The target is PecS, a helix-turn-helix transcriptional regulator from Enterobacterales. The site considered here runs along one of its helices and takes in a neighboring patch of aromatic and lysine side chains. The binder is a nanobody of 119 residues.

Target sequence: MARYLEVSDIVQQWRNERPDLDVEPMLVIGTLSRVSLLIDRALDKVFSKYKLSAREFDILATLRRRGAPYAISPSQIVNALMINNSTLTSRLDRLEQAGWLRRMPIEGDRRSVNIQLTDEGFALINRVVEEHVENERDILSPFSEEEKTHLRALLGRVEKHLVNNR

Starting nanobody: QVQLVESGGGLVQAGGSLRLSCAASGSILRIVLMGWYRQAPGKQRELVAAITSNGVELYADSVKGRFTISRDNAKNTVYLQMNSLKPGDTAVYYCNLDSVRGGRYSSYWGQGTQVTVSS

Backbone model:
């Protein structure tokens, strides 16, 4: 027996308490939110093997995919991840302590530093990204190729609506 | 040119111990990551343990406290001490070495050694 309420159970509770409200949208939005959390947990199983959080993986992956010399500024990391996180400095500190990246002064600019993969970090992220992609394949394995295409299209319509409205 | 040779596998009863070793037969410069992976029938290959050239040790949750990875940098050899073995540890164990030199990444794999844990 599942120990967690299903989204449909939560919606039924609201219908019982507020029969005057149209709570049908909760079925879709609640399911999307629940699935997103479950996917995050499944992805974290790979990252935790390598002592990485999802955010730390994203930082290393950003450096890796930029190409040699695998170095960018902190502001470029913020732009690439699309989230300005007040904890970026502490995450960079932890990754540097683990030996996966280093801070490098930019010649001619004493106020700016680049963030660069170490050789160890480069090897690590190459291994992690391979396992990460295989895990994503497994997470999506219940779907046909047509179903994946349809899912992307439906989610894309929501995204476009939200972006166009601000 | 480089061959990795694993040794130390075999059959052991649950609760027993084995020590795997993996040595490179050729010269590999700038080895930065060494590790052990395993693959049981019908499953994907998974990380067991890895160690960096600067001594950072990584372990899968299923083996923490039971397995210990170590390396001898002078010999380009990696070891896996496996204690308190369980039937679920039964798999082919592969050694892996990563080299990064001049921006080039090379990954070397052994042929694998069978570990079988009987109940």
């Amino acid at each position: 027996m599942a120990r967690y309420l299903e989204v449909s159970d939560i919606v039924q509770q609201w219908r019982n308490e507020r029969p005057d409200l149209d709570v049908e949208p909760m079925l879709v939005i609640g399911t999307l939110s629940r699935v997103s959390l479950l996917i995050d947990r499944a992805l974290d199983k790979v990252f935790s093997k390598y002592k990485l959080s999802a955010r730390e993986f994203d930082i290393l992956a950003t450096l890796r995919r930029r190409g040699a010399p695998y170095a960018i500024s902190p502001s470029q990391i913020v732009n690439a991840l699309m989230i300005n996180n007040s904890t970026l400095t502490s995450r960079l500190d932890r990754l540097e302590q683990a030996g996966w990246l280093r801070r490098m002064p930019i010649e001619g600019d004493r106020r700016s530093v680049n963030i660069q993969l170490t050789d160890e970090g480069f090897a690590l992220i190459n291994r992690v990204v391979e396992e990460h992609v295989e895990n994503e394949r497994d997470i999506l394995s219940p779907f046909s190729e047509e179903e994946k295409t349809h899912l992307r299209a439906l989610l894309g319509r929501v995204e476009k609506h939200l972006v166009n409205n601000r | 040119q480089v061959q990795l040779v694993e040794s130390g596998g075999g059959l052991v009863q649950a609760g027993g111990s084995l020590r795997l070793s993996c040595a490179a037969s050729g010269s590999i410069l700038r080895i930065v990551l060494m590790g052990w992976y395993r693959q049981a029938p019908g499953k994907q290959r998974e990380l067991v343990a890895a160690i960096t050239s600067n001594g950072v040790e990584l372990y899968a949750d299923s083996v923490k406290g039971r397995f210990t990875i170590s390396r001898d940098n002078a010999k380009n050899t990696v070891y896996l001490q496996m204690n308190s073995l369980k039937p679920g540890d039964t798999a082919v164990y592969y050694c892996n070495l990563d080299s990064v030199r001049g921006g080039r990444y090379s990954s070397y794999w052994g042929q694998g050694t069978q570990v079988t844990v009987s109940s």

Residues are numbered sequentially along each chain, without an antibody numbering scheme. All structures and binding effects here are computed, not measured. Each mutant is made from, and compared with, the best design so far, called the baseline.

## Mutant 1: Arg30Met

Does Arg30Met reduce the binder's affinity for the target? Yes, predicted affinity decreases. In the binder's first complementarity-determining loop (CDR1), Arg30 forms a salt bridge with target Asp119. Methionine is long but uncharged and only grazes that aspartate, so the lost charge pairing is the likely cost. The starting design remains the baseline.

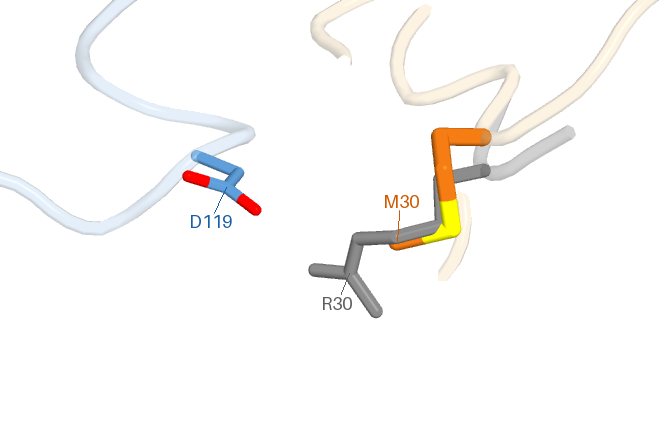
Arg30Met beside target Asp119, with the old side chain in gray, the new one in orange and the target in blue. The close-ups each come from a single predicted structure, whose polar contacts are dashed; the text goes by what most predictions agree on, which may be fewer bonds.

## Mutant 2: Leu33Asp and Leu58Phe

Can I order Leu33Asp with Leu58Phe without worrying about losing binding? No, predicted binding drops sharply. In the baseline, binder Leu33 (CDR1) rests on target Ala123 and Arg127, and binder Leu58 (CDR2) on target Tyr50 and Lys51. The mutant cannot be placed reliably, so its contacts are unknown. Burying an aspartate could be costly, but this pair cannot separate the two effects.

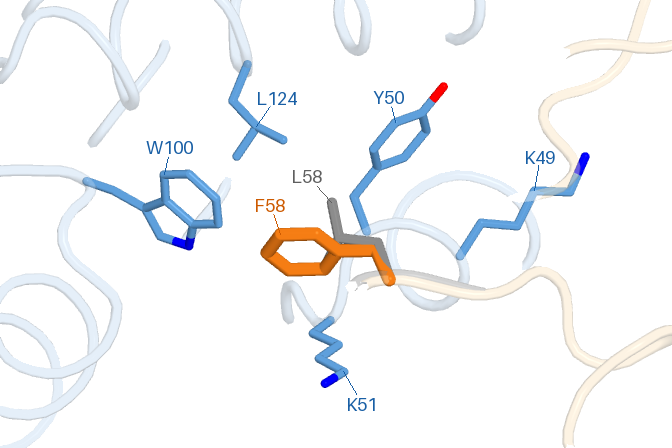
Leu58Phe, overlaid on the baseline pose, among target Tyr50, Lys51, Trp100 and Leu124.

## Mutant 3: Leu33Gln and Val100Asn

Might the mutant with Leu33Gln and Val100Asn bind more poorly? Yes, much poorer binding is expected. The binder gives up both Leu33 and CDR3's Val100, which lies against target Asp119, and no dependable bound arrangement emerges. Amides may pack poorly where hydrocarbon side chains sit, though either substitution could be responsible.

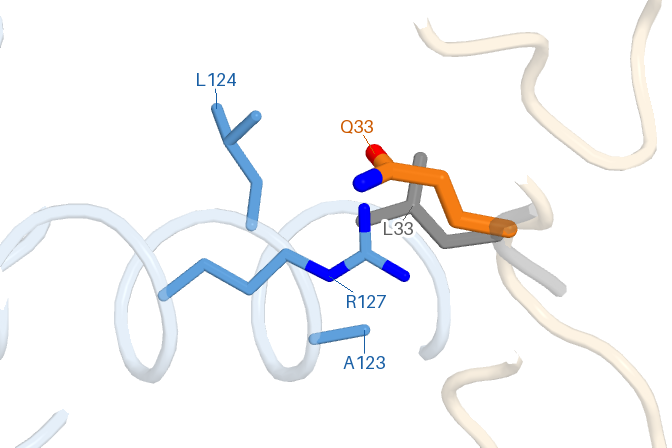
Leu33Gln, overlaid on the baseline pose, near target Ala123, Leu124 and Arg127.

## Mutant 4: Tyr59Gln and Val100Asp

True or false: with Tyr59Gln and Val100Asp, the binder no longer binds as well as the baseline. True, it is predicted to bind far less well. Binder Tyr59 only brushes target Lys49, whereas binder Val100 sits against target Asp119. Repulsion between two aspartates is a plausible cause, but the mutant's placement is uncertain and Tyr59Gln may contribute.

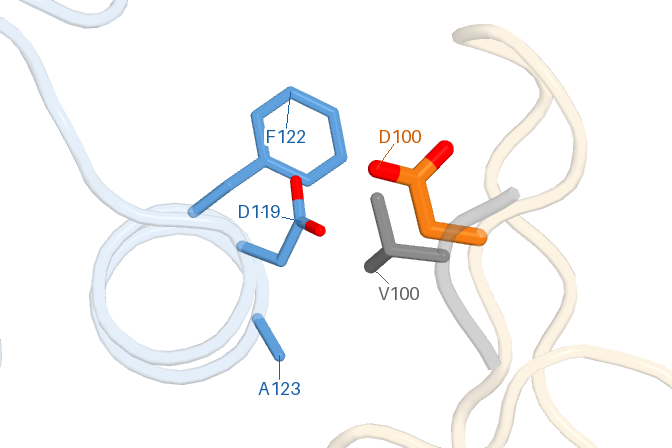
Val100Asp with target Asp119, Phe122 and Ala123.

## Mutant 5: Leu33Thr and Tyr105Gly

Do Leu33Thr and Tyr105Gly reduce affinity? Yes, computed affinity falls steeply. Binder Tyr105, in CDR3, covers target Phe122, Ala123 and Asn126, on the same helix that binder Leu33 touches. Glycine removes the ring, and threonine is shorter and more polar than leucine. No trustworthy pose results, perhaps because together they leave too little packing on this helix.

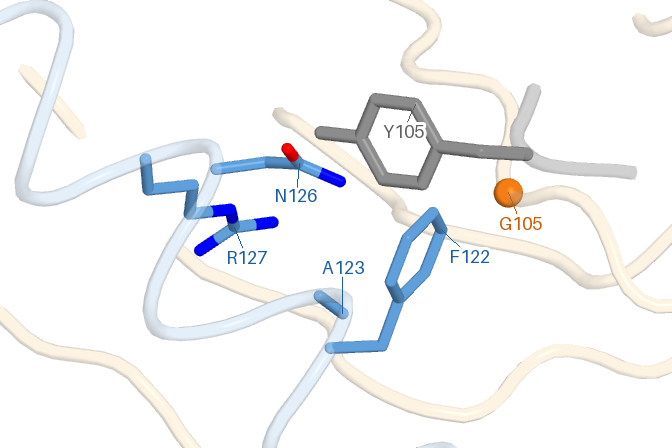
Tyr105Gly, overlaid on the baseline pose, facing target Phe122, Ala123, Asn126 and Arg127.

## Mutant 6: Thr52Lys

Can I order Thr52Lys without risking binding? No, binding is expected to drop a long way. Binder Thr52, in CDR2, tucks against target Trp100. A long, charged lysine probably fits badly in a space that holds a compact side chain, although the mutant's pose is too uncertain to show this.

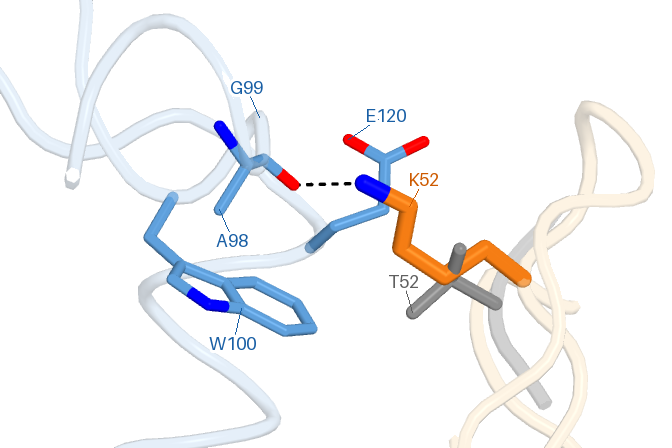
Thr52Lys near target Ala98, Gly99, Trp100 and Glu120.

## Mutant 7: Leu58Gln

Might the Leu58Gln mutant bind more poorly? Yes, far poorer binding is predicted. Binder Leu58 lies against target Tyr50 and Lys51, and with glutamine there the nanobody finds no convincing placement. The two side chains are similar in size, which suggests that this spot needs a nonpolar surface.

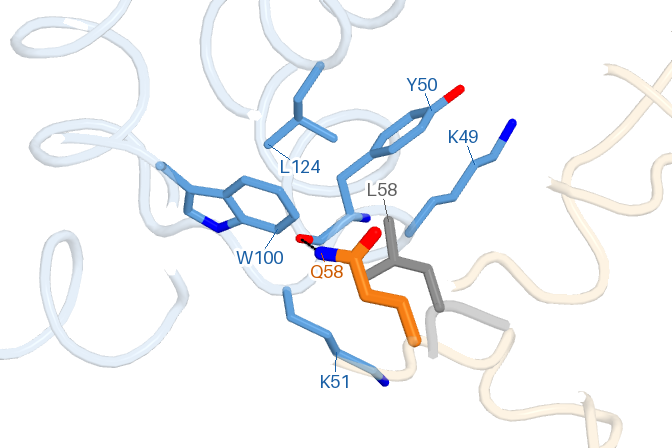
Leu58Gln, overlaid on the baseline pose, among target Tyr50, Lys51, Trp100 and Leu124.

## Mutant 8: Leu33Val

True or false: with Leu33Val, the binder no longer matches the baseline. True, it is modelled as binding less well. Leucine reaches both Ala123 and Arg127 of the target, while valine, one carbon shorter, hardly reaches Ala123. Being hydrophobic is apparently not enough here, and the side chain also needs the length to cross the gap.

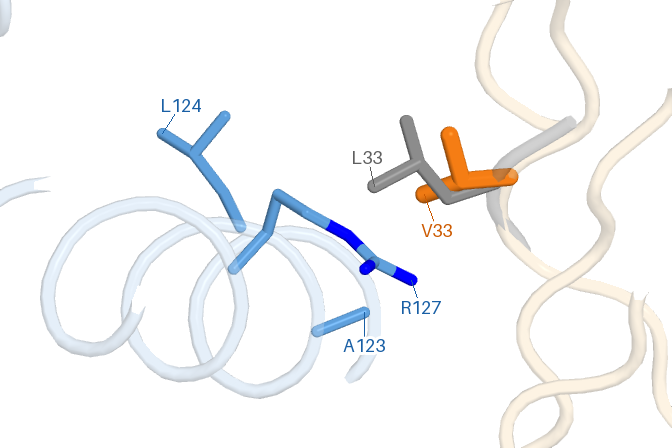
Leu33Val opposite target Ala123, Leu124 and Arg127.

## Mutant 9: Asp98Tyr

Does Asp98Tyr reduce affinity? No, predicted affinity stays about steady. Binder Asp98, in CDR3, touches target Ala123 and forms a salt bridge with target Arg127. Tyrosine keeps the first contact and trades the bridge for a hydrogen bond to target Asn126. Elsewhere, binder Arg30 gains packing on target Asp119, and binder Tyr105 loses its packing on target Ala123. The gains and losses seem to cancel, and the substitution is not kept.

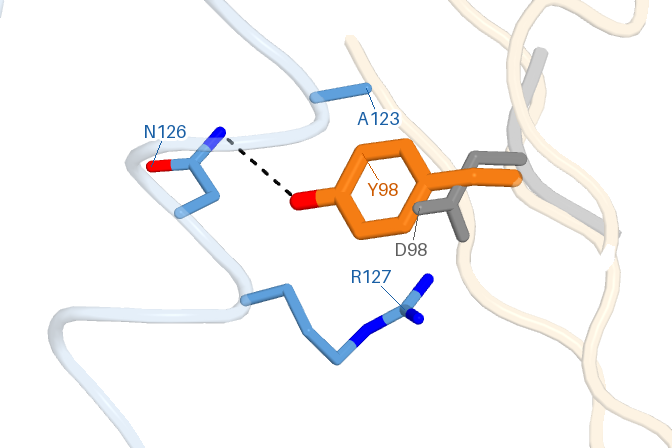
Asp98Tyr with target Ala123, Asn126 and Arg127.

## Mutant 10: Glu57Ser and Leu58Tyr

Can I order Glu57Ser with Leu58Tyr and count on keeping binding? No, a large loss is predicted. Binder Glu57 hydrogen-bonds to target Lys51 through its backbone, which serine could in principle also do. Tyrosine brings a hydroxyl to the spot where binder Leu58 meets target Tyr50 and Lys51, and that polar group may be unwelcome. With two substitutions and no reliable pose, the cause stays open.

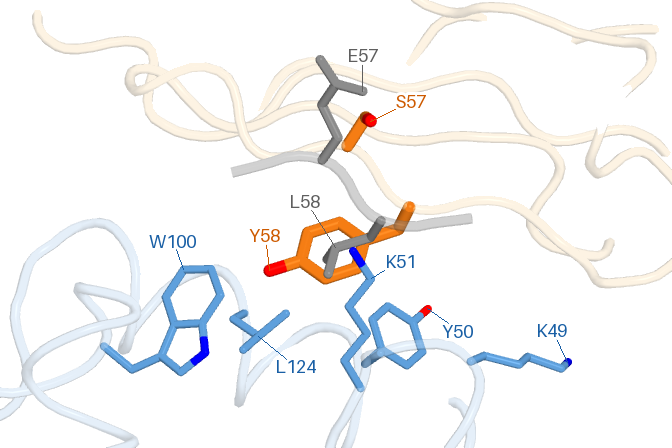
Leu58Tyr and Glu57Ser near target Lys49, Tyr50, Lys51 and Trp100.

## Mutant 11: Asp98Asn

Might the Asp98Asn mutant bind more poorly? No, it is expected to bind better. Asparagine gives up the salt bridge to target Arg127 and the contact with target Ala123, and leans on Arg127 instead. That arginine also gains packing from binder Trp109 while losing it from binder Tyr37, and binder Thr52 now meets target Glu120.

A neutral amide is cheaper to remove from water than a carboxylate, which, with the rearranged packing, may outweigh the lost bridge. This mutant becomes the baseline.

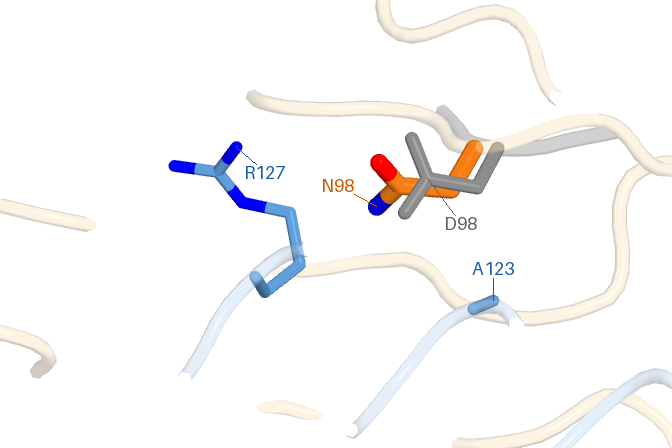
Asp98Asn beside target Ala123 and Arg127.

## Mutant 12: Gly103Trp

True or false: with Gly103Trp, the binder no longer binds as well as the baseline. False, it is predicted to bind better. Binder Gly103, in CDR3, has no side chain and only skims target Tyr70 and Phe122. Tryptophan settles against both rings and target Thr118, probably covering aromatic surface that glycine leaves exposed. Gly103Trp joins Asp98Asn in the baseline.

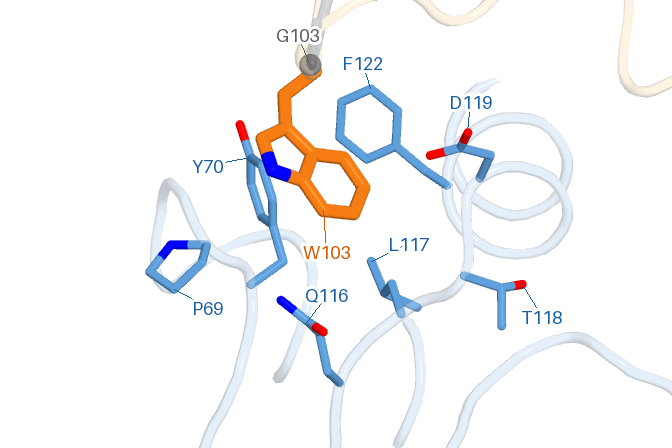
Gly103Trp among target residues including Tyr70, Thr118 and Phe122.

## Mutant 13: Thr52Lys

Does Thr52Lys reduce affinity when made in the present baseline? Yes, predicted affinity again decreases greatly. Threonine touches target Trp100 and Glu120. Lysine keeps Trp100 and hydrogen-bonds to the backbone of target Ala98, but makes no salt bridge with Glu120, and binder Val56 loses its hold on target Trp100. The long side chain seems to disturb more packing than its hydrogen bond repays.

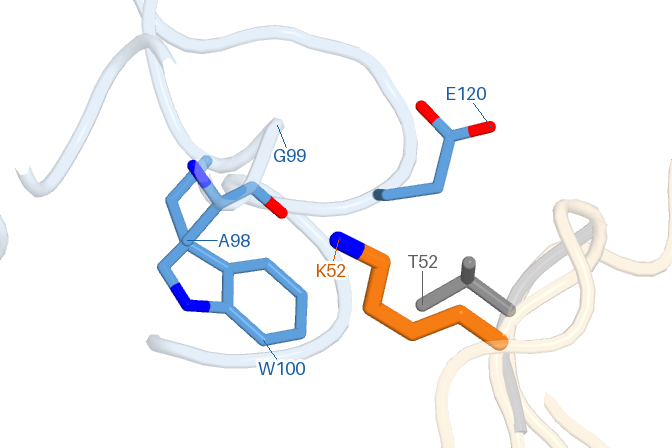
Thr52Lys with target Ala98, Gly99, Trp100 and Glu120.

## Mutant 14: Thr52Val and Leu58Phe

Can I order Thr52Val with Leu58Phe without worrying about losing binding? Yes, binding is predicted to improve. Valine has threonine's shape without the hydroxyl, and keeps the contacts with target Trp100 and Glu120. Phenylalanine retains target Tyr50, Lys51 and Trp100, all touched by leucine in this baseline, and also reaches target Leu124. Fuller nonpolar packing around the target's tryptophan is a likely reason, though neither substitution can be credited alone.

Other contacts shift too. Binder Leu33 moves from target Leu124 to Arg127, and binder Val32 leaves target Asp119 and Glu120. In the binder's framework, Tyr37 gains a hydrogen bond to target Glu131 and Gln44 meets target Asp138. Both substitutions are carried forward. Since phenylalanine is accommodated here, Leu33Asp looks the likelier problem in mutant 2.

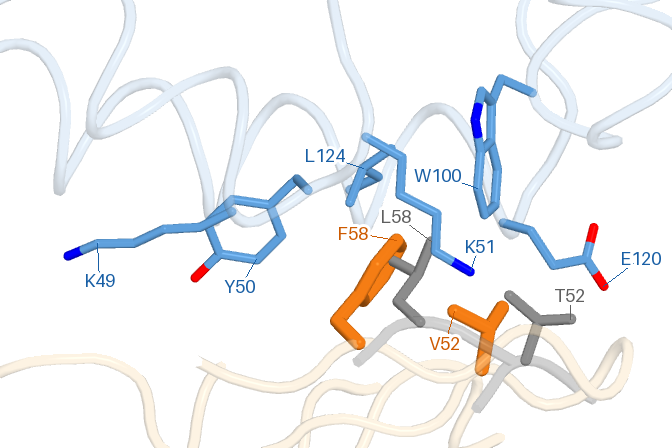
Leu58Phe and Thr52Val with target Tyr50, Lys51, Trp100, Glu120 and Leu124.

## Mutant 15: Arg104His

Might the Arg104His mutant bind more poorly? No, similar binding is expected. At this CDR3 position, arginine and histidine alike make only glancing contact with target Phe122, so there is presumably little to gain or lose. The baseline keeps arginine.

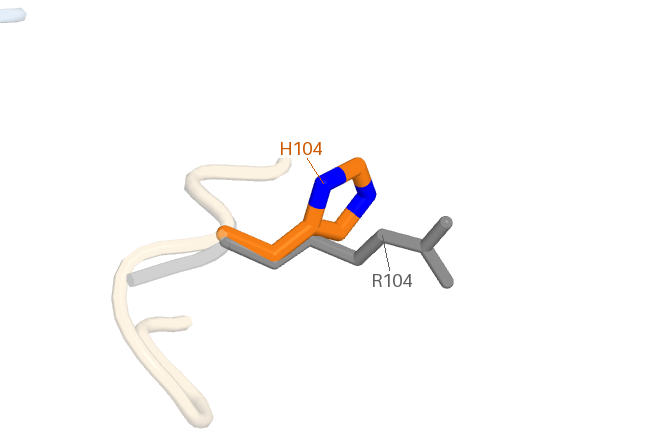
Arg104His, with no target residue close enough to be drawn.

## Mutant 16: Tyr105Lys

True or false: with Tyr105Lys, the binder falls short of the baseline. True, its computed binding is weaker. Lysine still touches target Asn126 and forms a salt bridge with target Glu130, but it abandons target Phe122 and Ala123 and brings a positive charge near target Arg127. Binder Tyr37 also swaps its hydrogen bonds with target Tyr50 and Glu131 for bonding to Arg127. Lost ring packing and charge repulsion probably outweigh the new bridge, and tyrosine stays.

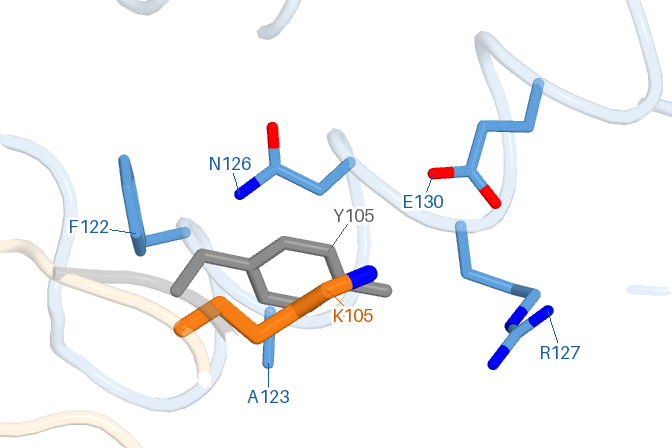
Tyr105Lys along target Phe122, Ala123, Asn126, Arg127 and Glu130.

## Mutant 17: Glu57Gln

Does Glu57Gln reduce affinity? No, modelled affinity is about unchanged. The binder's backbone hydrogen bond to target Lys51 survives, and the side chain's charge appears to matter little. This hints that Leu58Tyr is the larger problem in mutant 10, although serine is not tested alone. The baseline keeps glutamate.

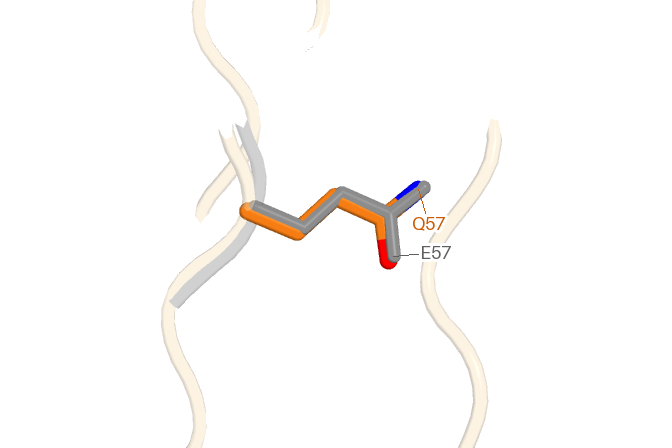
Glu57Gln, with no target residue near enough to appear.

## Mutant 18: Trp103Gly and Tyr105Gln

Can I order Trp103Gly with Tyr105Gln without risking binding? No, binding is predicted to drop. Glycine leaves target Tyr70 and Phe122 almost untouched. Glutamine keeps target Ala123 and hydrogen-bonds to target Asn126, but it too lets go of Phe122. Binder Tyr37 again turns from target Tyr50 and Glu131 to Arg127. Removing both rings from the target's aromatic patch probably explains the loss, in unknown shares, and neither substitution is kept.

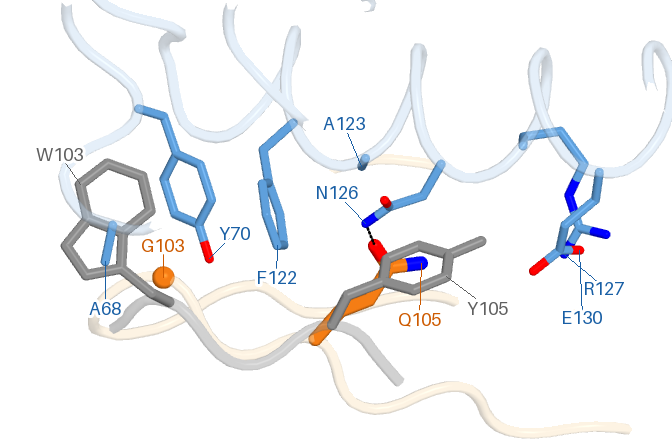
Tyr105Gln and Trp103Gly near target Tyr70, Phe122, Ala123 and Asn126.

## What PecS wants from a binder

The best design is mutant 14, which carries Thr52Val, Leu58Phe, Asp98Asn and Gly103Trp. It is predicted to bind far better than the starting nanobody, and its interface is modelled with confidence.

Final nanobody: QVQLVESGGGLVQAGGSLRLSCAASGSILRIVLMGWYRQAPGKQRELVAAIVSNGVEFYADSVKGRFTISRDNAKNTVYLQMNSLKPGDTAVYYCNLNSVRGWRYSSYWGQGTQVTVSS

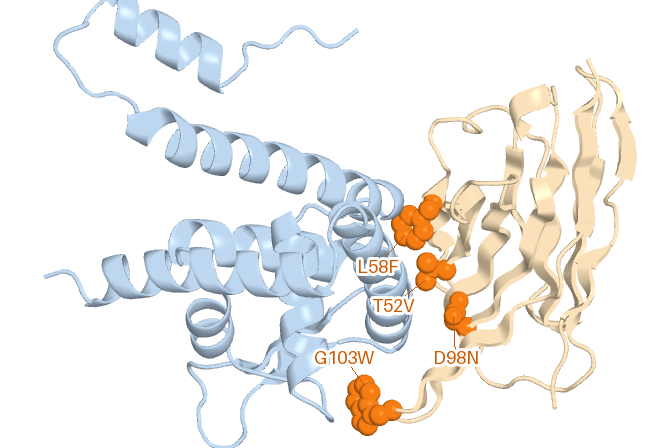
The whole final complex, with the target in pale blue, the binder in pale orange and the side chains that differ from the start as orange spheres.

The predictions favor nonpolar packing in three places. Around target Tyr50, Trp100 and Leu124, they favor a compact residue at binder position 52 and a hydrophobic one at 58, with valine and phenylalanine the best pair tried. Over target Ala123 and Arg127, they favor the reach of leucine at binder position 33. Around target Tyr70 and Phe122, they favor the rings of binder Trp103 and Tyr105.

Charge appears useful only selectively. Binder Arg30 is worth keeping opposite target Asp119, yet neutral asparagine at binder position 98 is preferred to an aspartate that pairs with target Arg127. Binder positions 57 and 104 tolerate glutamine and histidine, respectively.

In the binder, the predictions argue against lysine at 52 or 105, glutamine at 58 and a shorter side chain at 33. Tyrosine at 58 and polar or acidic replacements for Val100 also look risky, though that evidence comes only from paired substitutions. On this surface, a new hydrogen bond or salt bridge is not expected to make up for the loss of well-fitted packing.